Tuning a nanobody against an HPt domain protein

The target is an HPt (histidine phosphotransfer) domain-containing protein from Desulfovibrionaceae, and the sequence here may cover just one domain. The site is a mostly helical surface that mixes hydrophobic and charged side chains.

Target sequence: MIFKDYADHFELDKALERFCGDKELLCEAIAIYKEEAKKHLAIIETLLQTGDLQKASLHAHTLKGESGAVGAKAAQFASDKLEKATKNNELKSSQELYKKVIEEANLAFKVLPETVEQI

Starting nanobody (VHH): QGQLVESGGGLVQPGGSLRLSCADAGSTERRFVKGWYRQAPGKERELVARIGYRGLISYADFVKGRFTISRDNAKSTLYLQMNSLKPEDTAMYYCAKQDIFSIETGLAYWGQGTRVTVSA

Backbone model:
């Protein structure tokens, strides 16, 4: 399944460059990213429900950095917006931006390569 | 996080073998990629082999099947088996670990190194 329609959501060529062309290493980073991103998303959801936006901002920051490292550009951008809104204590905006982060993260989980051959 | 400690270097003739060891108490850290690097006199430090937490292995092209990276999680130890050694393999060999999401920065935790000399 090739998701050509979502090519602008990702920058896998730049991610591979950051890993010096090492496809095996990028593949491992993607696998770890999928595990960690799901954890951060669950934590952010809870923190938004309890109104702890400063802690939510810390998790959004981590998600932004990890998304960028593996070439999940749209997830990185969405996470950056969420980080800023939570840091500024904007609850309503943060709840709406979280929905966008979930959408882009789920797309990344589906589209990002799982094997070296797919890179 | 403590120190990575290398051992097993020495003087060996061409065609010989050595086994390098690297002790590291941090074997449970998911985000770290561990590896062997080398630096010959007058040259930049270069990757020899890497192994990720999940066991994915990368070798530098010059290895050409002569070296094997492995680990023993029970002993928190990383190994480099070096066979068919050549004079050009003469270098300081370092154990290192890097956060996989920050690999571009070049930041790593380094051992002190162990010297390998290959000469007739």
């Amino acid at each position: 399944m090739i998701f050509k329609d979502y090519a602008d959501h990702f920058e896998l060529d730049k991610a591979l460059e950051r890993f010096c062309g090492d496809k095996e290493l990028l593949c491992e980073a993607i696998a770890i990213y999928k595990e960690e991103a799901k954890k951060h998303l669950a934590i952010i959801e809870t923190l938004l429900q309890t109104g702890d936006l400063q802690k939510a901002s810390l998790h959004a920051h981590t998600l932004k950095g990890e998304s960028g490292a593996v070439g999940a550009k749209a997830a990185q951008f969405a996470s950056d917006k969420l980080e800023k809104a939570t840091k500024n204590n904007e609850l309503k905006s943060s709840q709406e931006l979280y929905k966008k982060v979930i959408e882009e993260a789920n797309l990344a989980f589906k589209v990002l390569p799982e094997t070296v051959e797919q890179i | 996080q403590g120190q990575l400690v290398e051992s097993g270097g020495g003087l060996v003739q061409p065609g010989g073998s050595l086994r390098l060891s690297c002790a590291d108490a941090g074997s449970t850290e998911r985000r770290f990629v561990k590896g062997w690097y080398r630096q010959a006199p007058g040259k930049e430090r270069e990757l020899v082999a890497r192994i990720g937490y999940r066991g994915l292995i990368s070798y530098a092209d010059f290895v050409k099947g002569r070296f094997t990276i492995s680990r023993d999680n029970a002993k928190s130890t990383l190994y480099l088996q070096m066979n068919s050694l050549k004079p050009e393999d003469t270098a300081m060999y370092y154990c290192a670990k890097q956060d996989i999401f920050s690999i571009e920065t070049g930041l790593a935790y380094w051992g002190q190194g162990t010297r390998v000399t290959v000469s007739a």

Numbering runs sequentially along each chain, without an antibody scheme. On the target, the site includes F19, L25, A29 and I32, acidic residues such as D22, E28 and E36, and basic R18 and K39. The nanobody meets it with three loops, CDR1 to CDR3.

All structures and binding changes here are computational predictions, not observations. Each candidate is compared with the working design, the best so far, and its edits are kept only if it improves on that design.

1. What does Y53R do in CDR2? Prediction: the edit is expected to be neutral. Arginine keeps the backbone hydrogen bond to target E28, and adds contact with I32 and a salt bridge to E35. The cost of desolvating a flexible, charged side chain may offset these gains.

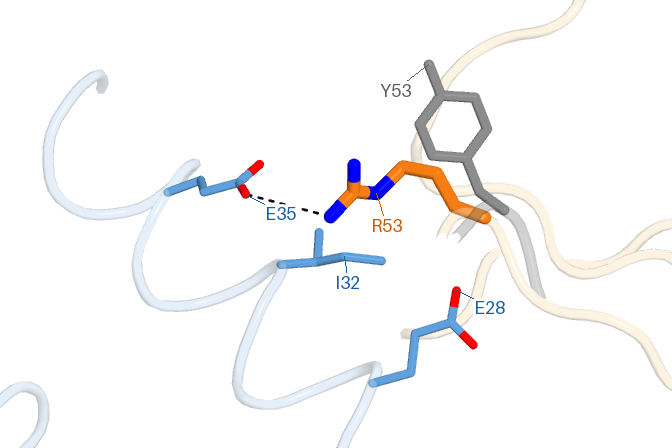
Y53R beside target E28, I32 and E35, with the old side chain gray, the new one orange and target residues blue. Dashes in these pictures mark polar contacts in a single prediction; a bond that most other predictions lack is treated as absent in the text.

2. How does L56I fare in CDR2? Prediction: expected affinity holds about level. Leucine rests against target E28, and its isomer also reaches E24. With the same size and hydrophobicity, the two seem interchangeable here.

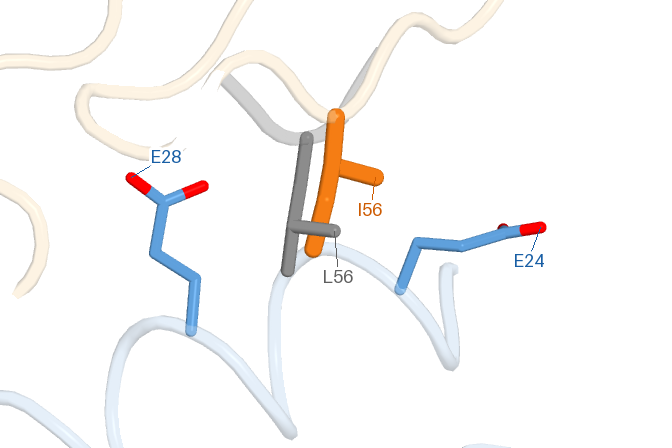
L56I with target E24 and E28.

3. What comes of G52K in CDR2? Prediction: modelled affinity falls. Glycine only grazes target E28, and with lysine the complex cannot be placed reliably. A long side chain may not fit, but there are no contacts to confirm that.

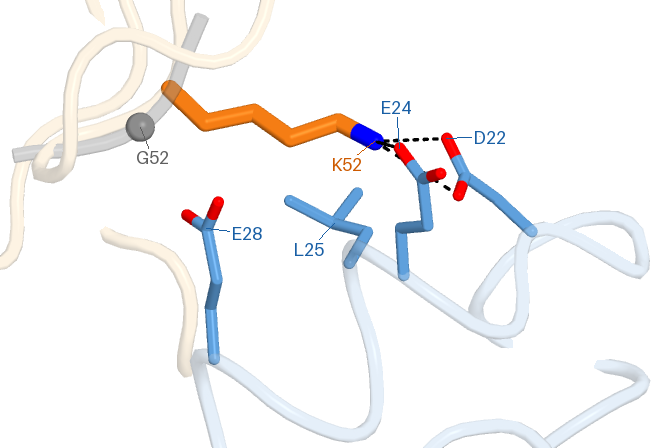
G52K with target D22, E24, L25 and E28.

4. What happens with F101N in CDR3? Prediction: the edit is expected to hurt badly. Phenylalanine lies against target I32, Y33, E66 and A69. The asparagine variant has no dependable structure, though a small polar amide is probably a poor substitute for a broad hydrophobic ring.

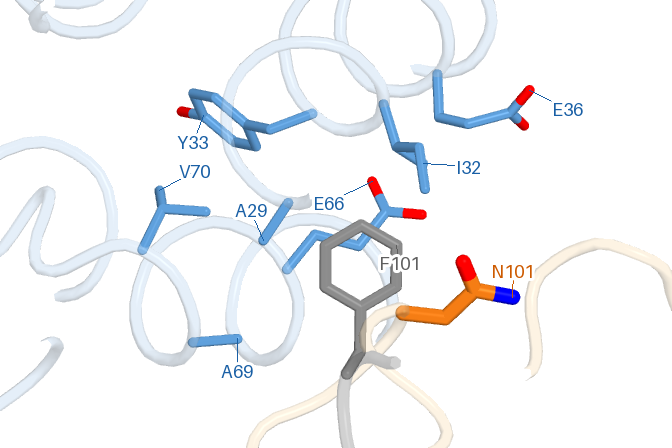
F101N with target A29, I32, Y33, E36, E66, A69 and V70.

5. How does R31H in CDR1 compare? Prediction: computed affinity rises, and H31 joins the working design. Arginine forms salt bridges with target E36 and E66, whereas histidine merely brushes I32. Elsewhere, binder R54 gains contact with target I32, and binder F101 with target A29. The shorter residue may let the loops settle closer, outweighing the lost charge pairs.

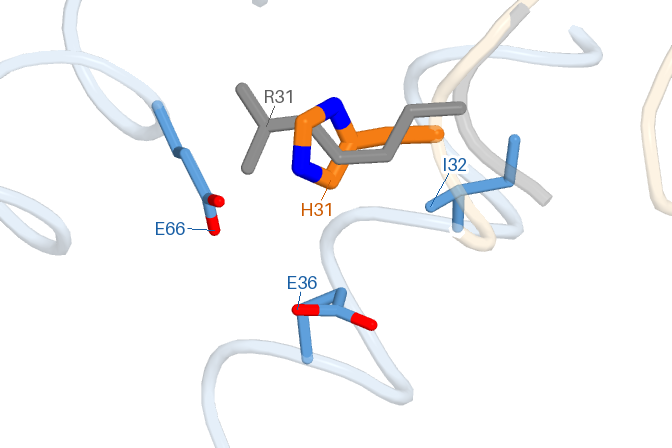
R31H with target I32, E36 and E66.

6. What does I100P/F101M do in CDR3? Prediction: the pair is expected to be deleterious. Proline keeps target F19, L25 and A29 but loses E28 and I32, while methionine no longer reaches A69 or V70. Binder R54, L56 and E104 also lose packing. Thinner coverage of the site is a likely cause, though neither edit can be singled out.

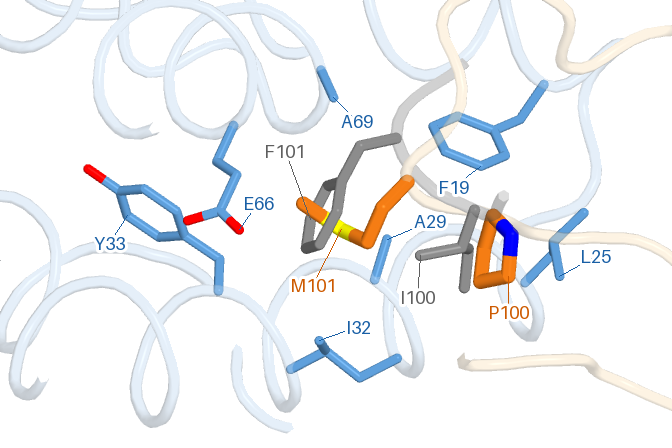
I100P/F101M with target F19, L25, A29, I32, Y33, E66 and A69.

7. What about R30S/F101Y, in CDR1 and CDR3? Prediction: modelled affinity falls sharply. Serine removes a positive charge near target K39, and tyrosine adds a hydroxyl to the ring that sits against target A29, I32, A69 and V70. No reliable arrangement emerges. Burying that hydroxyl could be costly, but the two effects are not separated.

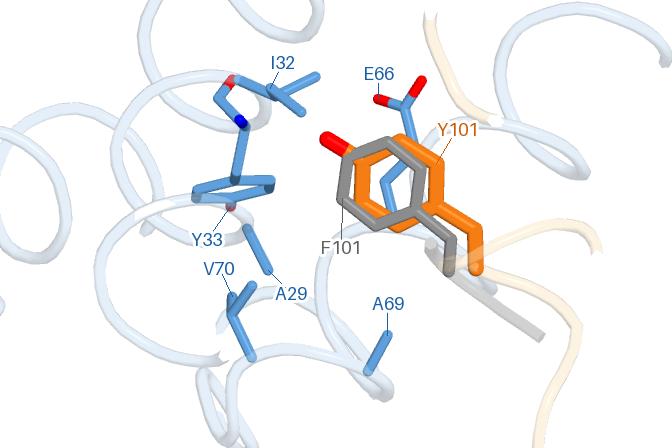
F101Y with target A29, I32, Y33, E66, A69 and V70.

8. How does G52S fare in CDR2? Prediction: the edit is expected to help greatly, and it is carried forward. Where glycine hardly meets target E28, serine makes a hydrogen bond to it. Unlike lysine, serine is apparently small enough to fit while offering the carboxylate a well-placed donor.

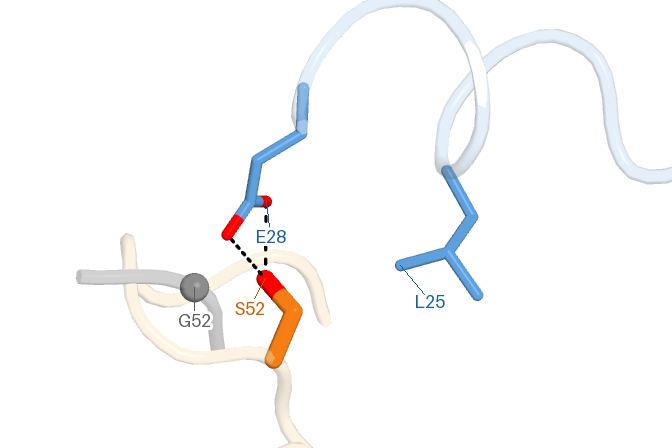
G52S with target L25 and E28.

9. What is the effect of F101H in CDR3? Prediction: computed affinity falls steeply. Phenylalanine spans target A29, I32, Y33, E66, A69 and V70, while the histidine variant's placement is uncertain. Together with asparagine, this suggests that the patch needs hydrophobic bulk, which a smaller polar ring cannot supply.

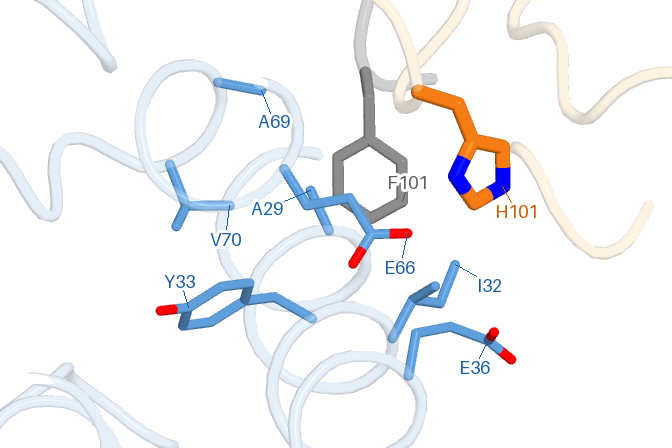
F101H with target A29, I32, Y33, E36, E66, A69 and V70.

10. What follows from R54N/I100Y, in CDR2 and CDR3? Prediction: the pair is modelled as strongly deleterious. Asparagine gives up the salt bridge to target E35, the backbone hydrogen bond to E28 and contact with I32. Tyrosine gains a hydrogen bond to target E28 but leaves F19, and binder F101 loses target A29 and V70. Either edit could be responsible.

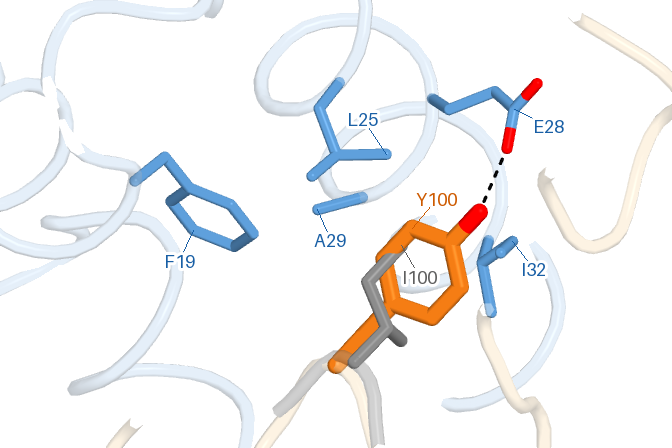
I100Y with target F19, L25, E28, A29 and I32.

11. How does V33K in CDR1 compare? Prediction: expected affinity falls a long way. Both side chains only skim target L25, and binder I100 loses contact with target E28. So small a shift does not explain the result, though a charge stranded beside a leucine might contribute.

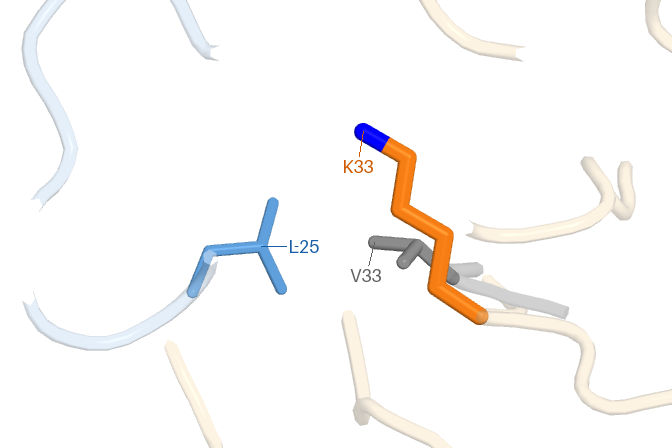
V33K with target L25.

12. What does S52Y/I103T do, in CDR2 and CDR3? Prediction: the pair is expected to hurt severely. Tyrosine trades the hydrogen bond to target E28 for one to E24 and leans on E24, L25 and E28. Threonine touches target R18 in place of F19. Binder L56, F101 and E104 lose packing too, so the bulky ring may displace the loops, although its effect is not isolated.

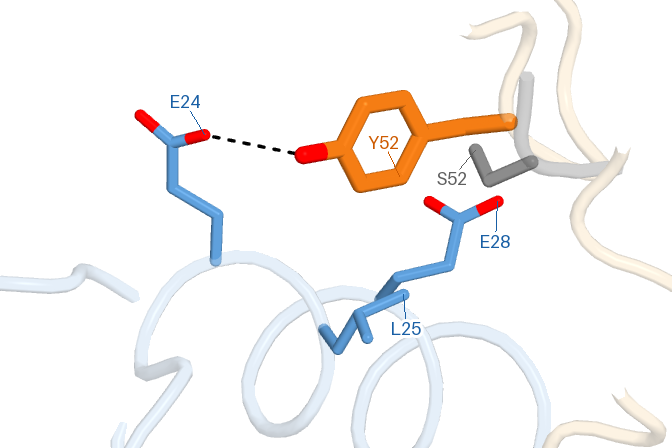
S52Y with target E24, L25 and E28.

13. What comes of Y53P/E104G, in CDR2 and CDR3? Prediction: the pair is expected to be beneficial, and both edits enter the working design. Proline stays against target I32 but drops the backbone hydrogen bond to E28. Glycine gives up packing and a salt bridge with target R18. These contacts do not account for the gain. Proline may steady its loop, or glycine may relieve strain.

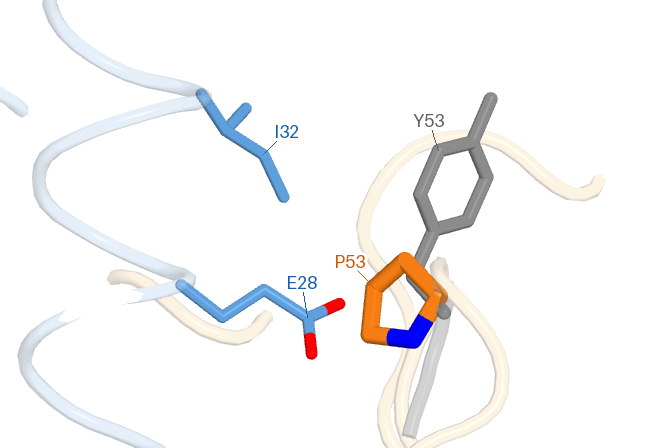
Y53P with target E28 and I32.

14. How does L56H/S58D fare in CDR2? Prediction: the candidate comes out behind in the calculation. Histidine retains target E24 but loses leucine's contact with L25. Aspartate puts a negative charge near target D22, which serine scarcely touches. Lost packing and charge repulsion are both plausible causes.

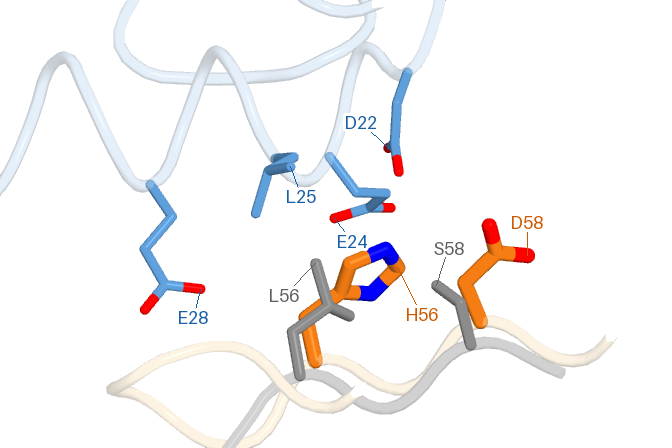
L56H/S58D with target D22, E24, L25 and E28.

15. What happens with R30G in CDR1? Prediction: modelled affinity is essentially unchanged, so R30 stays. Arginine pairs with target E36 but also sits near positively charged K39, while glycine makes no lasting contact. Removing an attraction and a repulsion together may roughly cancel out.

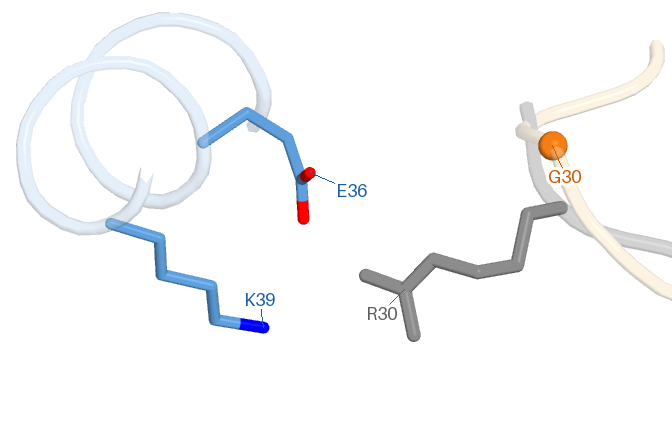
R30G with target E36 and K39.

16. What about P53Y/F101A, in CDR2 and CDR3? Prediction: computed affinity falls heavily. Tyrosine regains the backbone hydrogen bond to target E28 but loses I32, and alanine retains only target E66 from the ring's broad footprint. The earlier single edits at binder position 101 make alanine the likelier cause, though this pair cannot prove it.

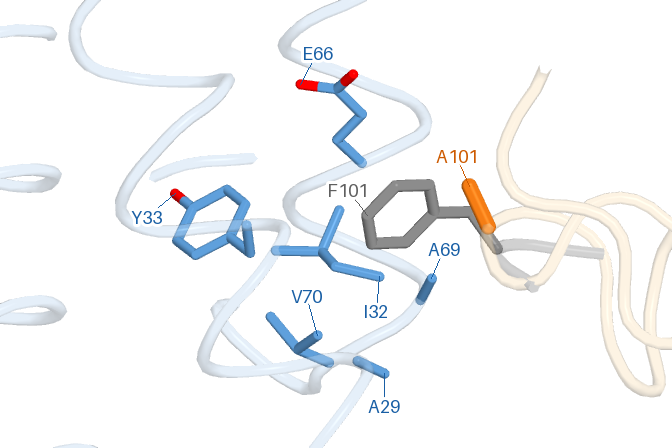
F101A with target A29, I32, Y33, E66, A69 and V70.

17. What does R54T do in CDR2? Prediction: the edit is expected to hurt. Threonine preserves the packing and backbone hydrogen bond with target E28 and adds another hydrogen bond to it, but loses the salt bridge to E35. Arginine's reach and charge seem to be worth more.

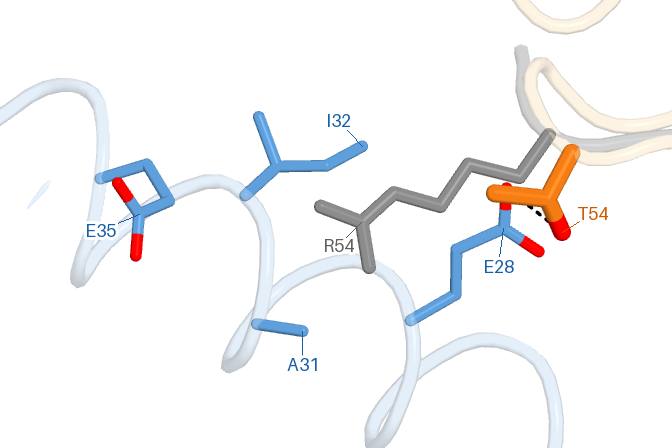
R54T with target E28, A31, I32 and E35.

The best design overall is candidate 13, which carries R31H/G52S/Y53P/E104G. It comes out far ahead of the start in the prediction, and its interface is modelled with confidence.

Final nanobody: QGQLVESGGGLVQPGGSLRLSCADAGSTERHFVKGWYRQAPGKERELVARISPRGLISYADFVKGRFTISRDNAKSTLYLQMNSLKPEDTAMYYCAKQDIFSIGTGLAYWGQGTRVTVSA

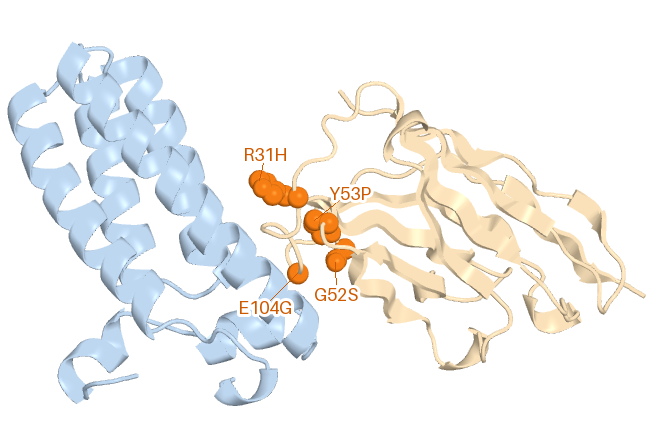
The final complex, with the target pale blue, the binder pale orange and side chains that differ from the start as orange spheres.

So what does this target want from a binder? The predictions favor a hydrophobic center supplied by CDR3. Binder F101 covers the patch around target A29, I32, Y33, A69 and V70, and every candidate replacing it falls behind. Binder I100 lies across target F19, L25, E28 and A29, with binder I103 also meeting F19.

In CDR2, they favor a small hydrogen bond donor, serine, at position 52 facing target E28, and a long positive side chain at 54 reaching target E35. Binder position 56 accepts leucine or isoleucine, and binder R50, never varied, pairs with target D22. Histidine is preferred to arginine at binder position 31, and P53 with G104 is favored as a pair.

The predictions argue against polar or small residues at binder position 101, lysine at 33 or 52 and, less certainly, an aromatic ring at 52 or an acid facing target D22. They also caution against collecting salt bridges for their own sake: those of binder R31 and E104 appear dispensable, while the one from R54 seems worth keeping.